Designing a nanobody against a Fur family regulator

The target is a Fur family transcriptional regulator from Bacteroidota: MEQDDSIWKRHQLRPTPCRRMVMECLDTSGRAMSEREIRLAVGEEFDRTTLYRNMISLEENGFIHRIVVAQGVVKYAANPDNQPAQRHAHFFCKHCGNVWCLRQAQTFKVEIPLGFQVEEEEIVVRGLCRACQEA

The starting nanobody, numbered sequentially along its chain, is: QVKLQESGGGLVQPGGSLRLSCASSVPLSSMLRMGWYRQAPGKQRELVAGIWLSGYTVYADSVKGRFTISRDDAKNTVFLQMNSLTTEDTAVYYCNAIELPLRGLAEYWGQGTQVTVSS

Predicted complex (target, then binder):
Amino acid sequence: MEQDDSIWKRHQLRPTPCRRMVMECLDTSGRAMSEREIRLAVGEEFDRTTLYRNMISLEENGFIHRIVVAQGVVKYAANPDNQPAQRHAHFFCKHCGNVWCLRQAQTFKVEIPLGFQVEEEEIVVRGLCRACQEA
Amino acid sequence: QVKLQESGGGLVQPGGSLRLSCASSVPLSSMLRMGWYRQAPGKQRELVAGIWLSGYTVYADSVKGRFTISRDDAKNTVFLQMNSLTTEDTAVYYCNAIELPLRGLAEYWGQGTQVTVSS
């Protein structure tokens, strides 16, 4: 799946070693990961600047998206079908802090009062994940 | 508990070859990546070679063309074939693995195996 060069060609992005490793990391984990976690998983052969630049490229080209969990806490998740993230909800585990994308969740339409301008909608479901309940 | 056991180190003359093995107590399919690091006296530990679950491999510039990393999933073992050895390859070689469980990230290290290249 992640070795399918047509995905990279469709996004007009070169599959550099760094980009491949970041995507393999995120696809394997099945959850959102911090930059620090990604750096540890990918290893020392890429310095921090190289990793950061490649992550920006992946985000700009729709491979991953950013999730701001709290002030100063940012996570990244792989986009399904390697397309820019469509509106969806996120699950936040209060115990471990992990974040998952809820691709199948439906959203309610919210009527916005006259004179308000909507810039962004976010649906966050908070609770305990399966691993934290089983622990 | 995951355990990594290295073997295959020893004394070899310059130009010689060695094959390192790293046996895992769990299936290699549970590891995002496995690899070899080395540490020479007075130096920092450095990556030598890595192999990812997808089969992708990476090598340090100093060993490209001379070293080959491979994996045998049936034996739960990762290998490092080292050819054309020089005295600069003398170091303790450590097996390393990264696992991504449902929660967190786990990193494992072996105890290390000494490789000495001396004329």

All structures and binding effects here are computed estimates, which only experiments could confirm.

What happens when the nanobody's CDR3 takes the swaps Ile98Leu and Arg103Val? Prediction: affinity is lower, so the starting design stays. Leu98 sits closer to target Ala41, but Val103 keeps only Cys96 of the two target cysteines that arginine reached. The shorter reach may cost more than the leucine adds.

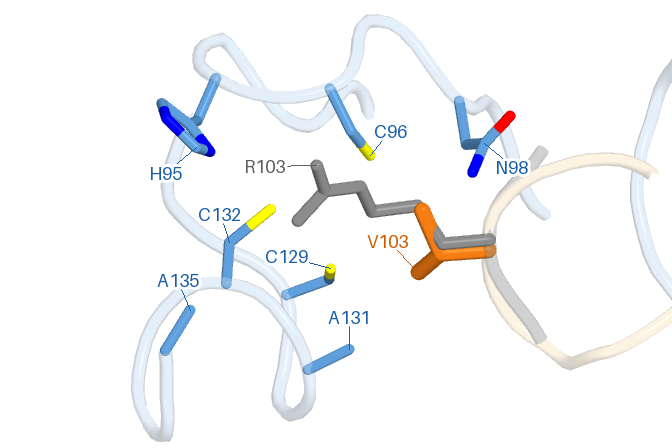
Arg103Val near target Cys96 and Cys132, with the old side chain gray, the new one orange and target residues blue. Each close-up shows one of several predicted models, with close polar atoms joined by dashes; some don't hold up in repeat predictions, and the text doesn't count them.

How about Leu32Ile and Arg33His in CDR1, with Pro101Glu and Leu102Gly in CDR3? Prediction: binding is severely impaired, and the variant cannot be placed reliably. Leu32 lay against target Glu24, Cys25 and Thr28, and Arg33 hydrogen-bonded to the backbone of target Ala41. Histidine may be too short for that bond, though any of the four swaps could be responsible.

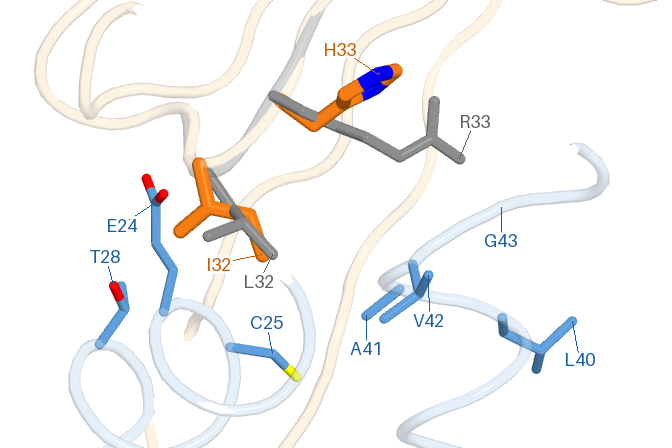
Leu32Ile and Arg33His, overlaid on the earlier pose, near target Glu24, Cys25, Thr28 and Ala41.

What do Leu32Phe, Tyr56Trp in CDR2, Leu102Asp and Leu105Lys do together? Prediction: they are highly damaging, leaving no dependable model of the complex. Two swaps add bulk beside a target helix, and two replace leucines with charges. Leu105 rested on target Ala41, whose methyl group offers a lysine no polar partner.

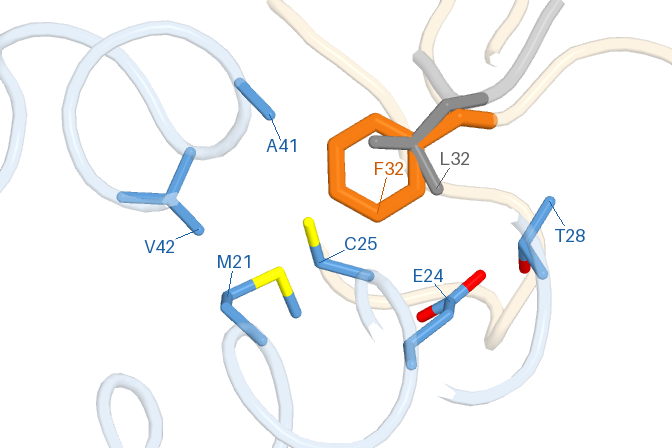
Leu32Phe beside target Glu24, Cys25 and Thr28.

What if Leu32Met is paired with Ser54Arg in CDR2? Prediction: the pair is expected to enhance affinity, and this becomes the best design so far. Ser54 hydrogen-bonded to target Glu24, whereas the long, positive Arg54 forms salt bridges with both Glu24 and Asp27 and touches Thr28. Flexible Met32 keeps target Cys25 and trades Glu24 and Thr28 for Ser29 and Met33. Charge pairing plausibly helps, even though Leu53 loses a backbone hydrogen bond.

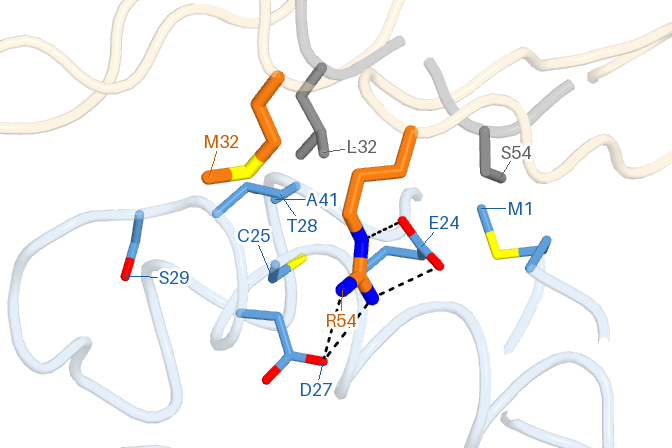
Ser54Arg and Leu32Met among target Glu24, Cys25, Asp27, Thr28 and Ser29.

With those swaps in place, what comes of Leu53Ile and Pro101Leu? Prediction: both are tolerated, but the best design so far stands. Ile53 meets target Thr28 as leucine did. Leu101 loses proline's backbone hydrogen bond to target Arg31, perhaps offset by new contacts elsewhere.

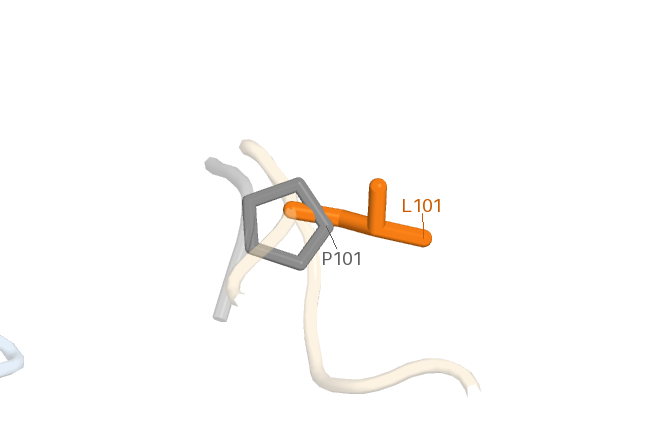
Pro101Leu, with no target residue close enough to be drawn.

Where do Arg33Glu, Trp52Tyr, Leu102Tyr and Arg103Lys lead? Prediction: affinity is far lower, and the binding position is uncertain. Arg33 donated hydrogen bonds to the backbone of target Ala41 and Val42, which negatively charged glutamate cannot do. Trp52 covered target Met21, Glu24, Cys25 and Val42. The charge reversal is a suspect, but it is not tested alone.

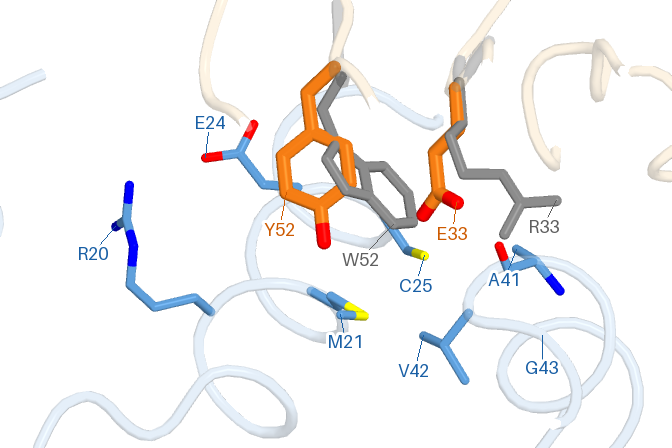
Trp52Tyr and Arg33Glu, overlaid on the earlier pose, near target Met21, Glu24, Ala41 and Val42.

And the combination of Leu53Val, Leu100Ile, Pro101Gly and Gly104Leu? Prediction: affinity is essentially unchanged, and the swaps are not kept. Val53 still meets target Thr28, while Ile100 and Leu104 only brush the surface. Gly101 preserves the hydrogen bond to target Arg31, which uses the backbone and needs no particular side chain.

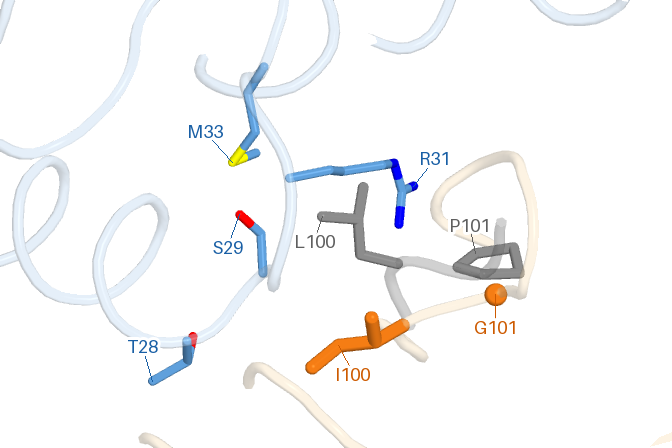
Pro101Gly and Leu100Ile beside target Thr28, Ser29 and Arg31.

What is the effect of Trp52Phe with Leu53Ile? Prediction: the variant is about level by the score and is set aside. Phe52 gives up target Cys25 and Val42 but keeps Met21 and Glu24, while Ile53 holds Thr28. A single aromatic ring appears to suffice here.

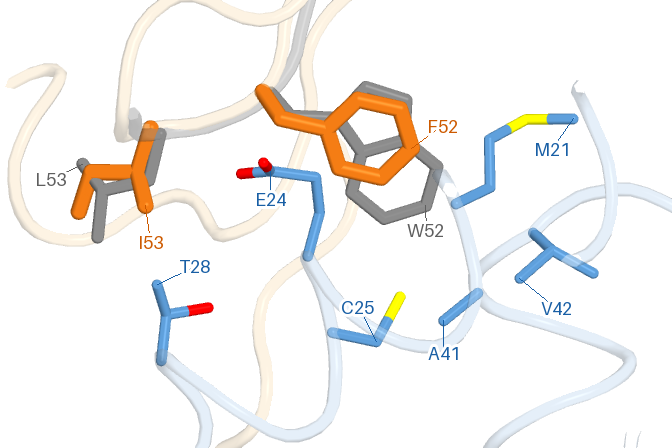
Trp52Phe and Leu53Ile facing target Met21, Glu24 and Thr28.

How does the nanobody respond to Arg54Pro and Leu100Thr? Prediction: the swaps are expected to reduce affinity sharply. Uncharged Pro54 touches target Glu24 but loses both salt bridges. The nanobody shifts, and Trp52 and Leu53 lose contacts on the same helix. Neither residue at 100 touches the target steadily, so position 54 is the likelier cause.

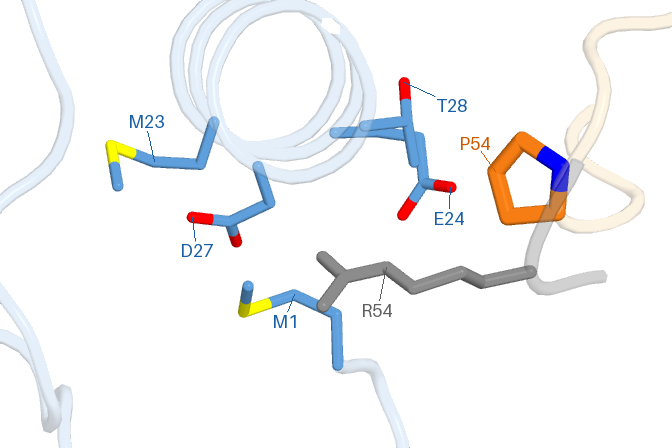
Arg54Pro opposite target Glu24, Asp27 and Thr28.

What follows from Met32Leu together with Pro101Leu? Prediction: binding is about the same, so nothing is carried forward. Leu32 exchanges target Ser29 and Met33 for Thr28 while keeping Cys25, and Leu101 retains the backbone bond to target Arg31. Since leucine serves about as well at 32, the earlier gain probably owed more to Arg54.

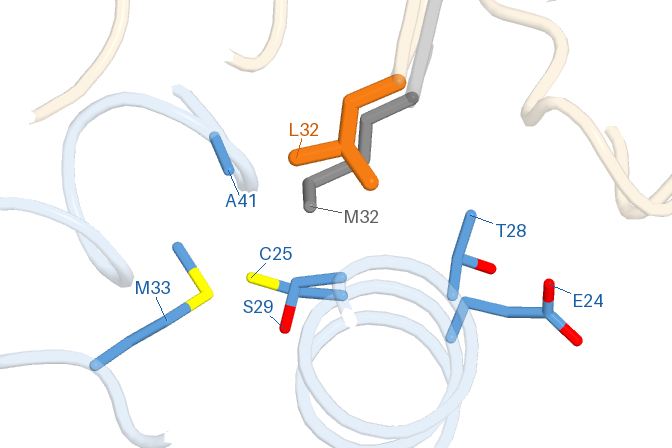
Met32Leu near target Cys25, Thr28, Ser29 and Met33.

Now, what about Leu100Val with Pro101Leu? Prediction: this variant is superior by the score and becomes the best design so far. The compact Val100 settles against target Ser29, where leucine had no steady contact, and Leu101 keeps the bond to Arg31. Further along CDR3, Leu102 reaches target Cys96 and Arg103 hydrogen-bonds to the backbone of target His95. The pair may seat the whole loop better.

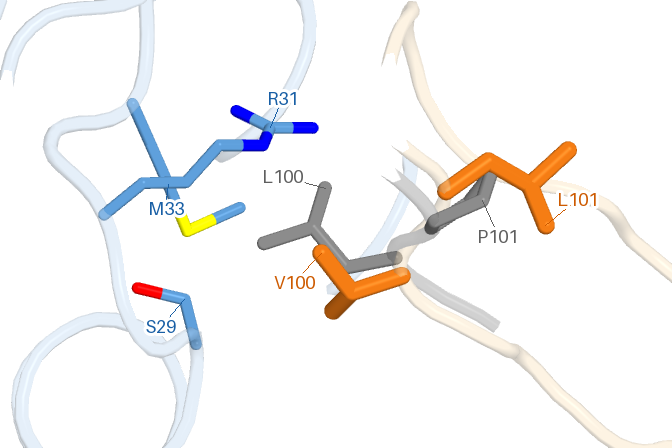
Pro101Leu and Leu100Val beside target Ser29, Arg31 and Met33.

Building on that design, what do Arg33Lys and Leu53Ile bring? Prediction: they are tolerated without a gain and are not adopted. Lysine, also long and positive, makes the same hydrogen bond to the backbone of target Ala41. Ile53 again rests against target Thr28.

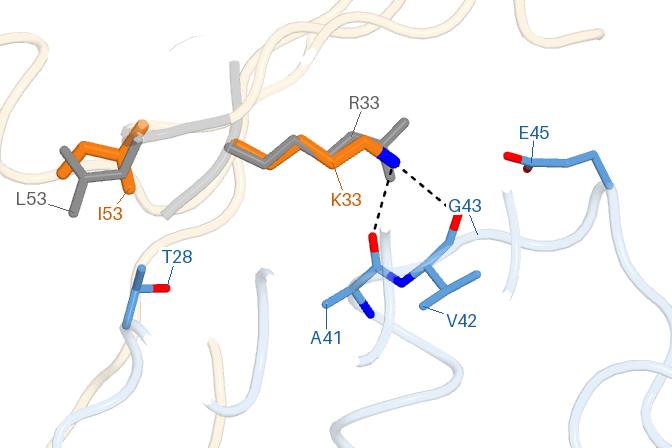
Arg33Lys and Leu53Ile near target Ala41 and Thr28.

What if glutamine enters twice, as Tyr56Gln and Arg103Gln? Prediction: binding is greatly impaired. Tyrosine's ring lay against target Arg20 and Glu24, whereas Gln56 only grazes Arg20 and Met21. Gln103 trades target His95 and Cys96 for Asn98 and Ala131. Arg54 also loses its salt bridge to target Glu24, so the harm may spread beyond the swapped positions.

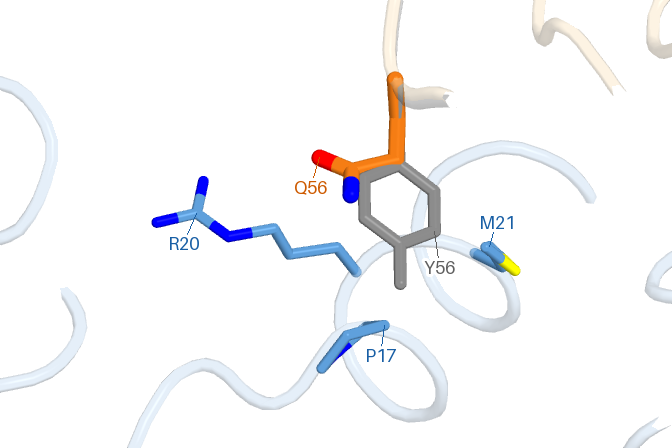
Tyr56Gln near target Pro17, Arg20 and Met21, with the old binder overlaid on the new pose.

How do Val58Tyr in CDR2 and Leu105Tyr fare? Prediction: affinity is much lower, with no trustworthy placement on the target. Val58 touched target Met21, and Leu105 nestled among target Met33, Glu37, Leu40 and Ala41. These largely nonpolar spots may lack room for a ring tipped with a hydroxyl.

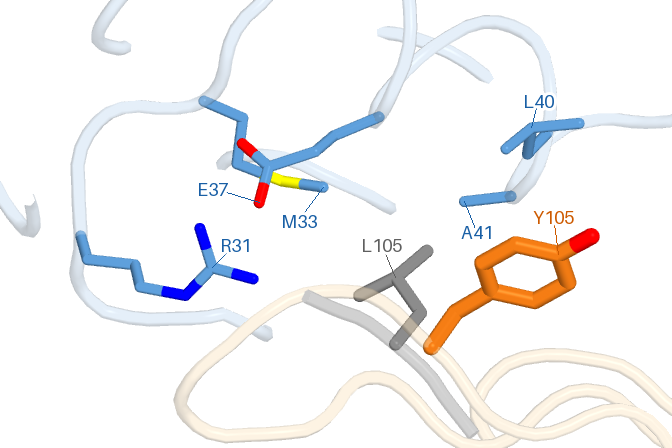
Leu105Tyr among target Met33, Glu37, Leu40 and Ala41.

What becomes of a variant with Tyr56Arg, Val58Trp, Leu105Phe and Glu107Tyr? Prediction: the set is severely damaging, and the complex cannot be modelled with confidence. Arginine at 56 would bring positive charge near target Arg20, and rings again replace the smaller side chains at 58 and 105. Glu107 only skimmed target Leu40. Repulsion and crowding are both possible explanations.

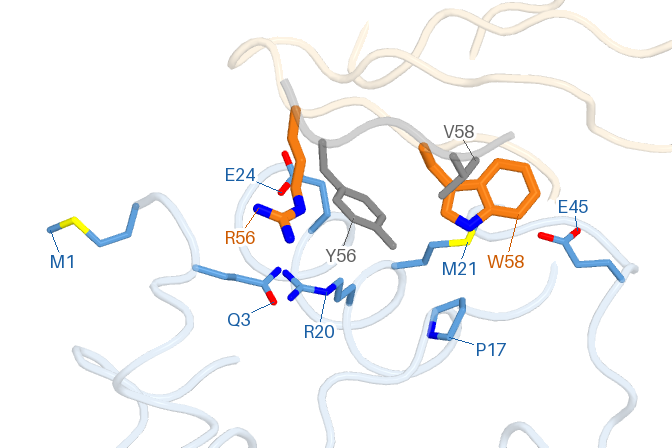
Tyr56Arg and Val58Trp near target Arg20, Met21 and Glu24.

What results from Arg103Phe and Gly104Phe? Prediction: the variant is inferior by the score and is dropped. Phe103 touches target Cys96, Ala131 and Cys132 but loses the hydrogen bond to His95. Phe104 loses glycine's backbone bonds to target Arg31 and Glu37, and Leu105 slips off target Ala41. The added nonpolar contact apparently fails to repay these losses.

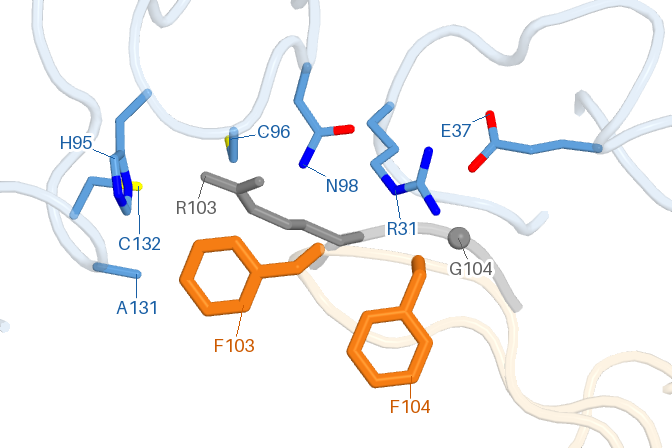
Arg103Phe and Gly104Phe near target Arg31, Glu37, His95 and Cys96.

What do Met31Ile, Arg33Lys, Trp52Phe and Ala106Gly do in combination? Prediction: they are advantageous, and all four are kept. Lys33 hydrogen-bonds to the backbone of target Val42 as well as Ala41, while Phe52 keeps target Met21 and Glu24 but leaves Cys25 and Val42. Positions 31 and 106 have no steady target contact before or after. The contacts do not clearly explain the gain, and no single swap can be credited.

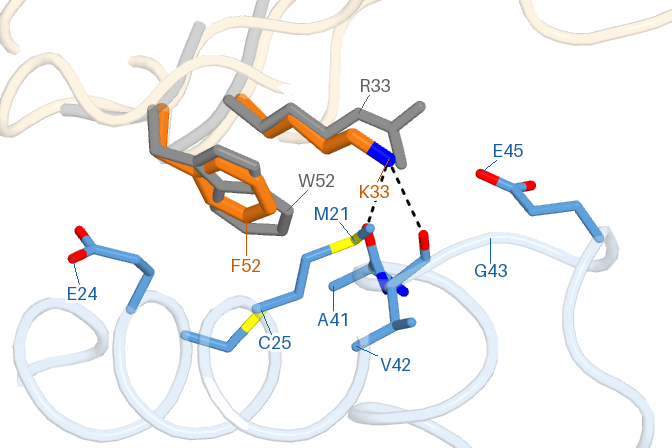
Trp52Phe and Arg33Lys near target Met21, Glu24, Ala41 and Val42.

That variant is the best overall, with a confidently modelled interface and predicted binding far better than the start. It carries Met31Ile, Leu32Met, Arg33Lys, Trp52Phe, Ser54Arg, Leu100Val, Pro101Leu and Ala106Gly: QVKLQESGGGLVQPGGSLRLSCASSVPLSSIMKMGWYRQAPGKQRELVAGIFLRGYTVYADSVKGRFTISRDDAKNTVFLQMNSLTTEDTAVYYCNAIEVLLRGLGEYWGQGTQVTVSS

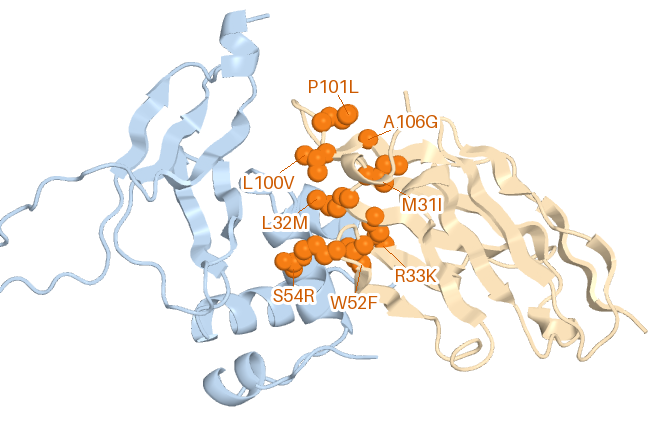
The final complex, with the target pale blue, the nanobody pale orange and side chains that differ from the start as orange spheres.

So what does this target want from a binder? Along the target helix from Arg20 to Thr28, the predictions favor arginine at nanobody position 54 to pair with Glu24 and Asp27. Around it they favor methionine or leucine at 32, phenylalanine or tryptophan at 52, a branched nonpolar residue at 53, tyrosine at 56 and valine at 58. Position 33 suits lysine or arginine, donating hydrogen bonds to the backbone of target Ala41 and Val42.

In CDR3, the predictions favor Val100 against target Ser29, backbone bonds from 101 and 104 to target Arg31, Leu102 and Arg103 near target Cys96, and Leu105 among target Met33, Leu40 and Ala41. They disfavor losing the positive charge at 33, 54 or 103, putting rings at 58 or 105, and replacing Leu102 or Leu105 with charged residues. Each of those cautions comes from swaps made in combination, so none is established for one position alone.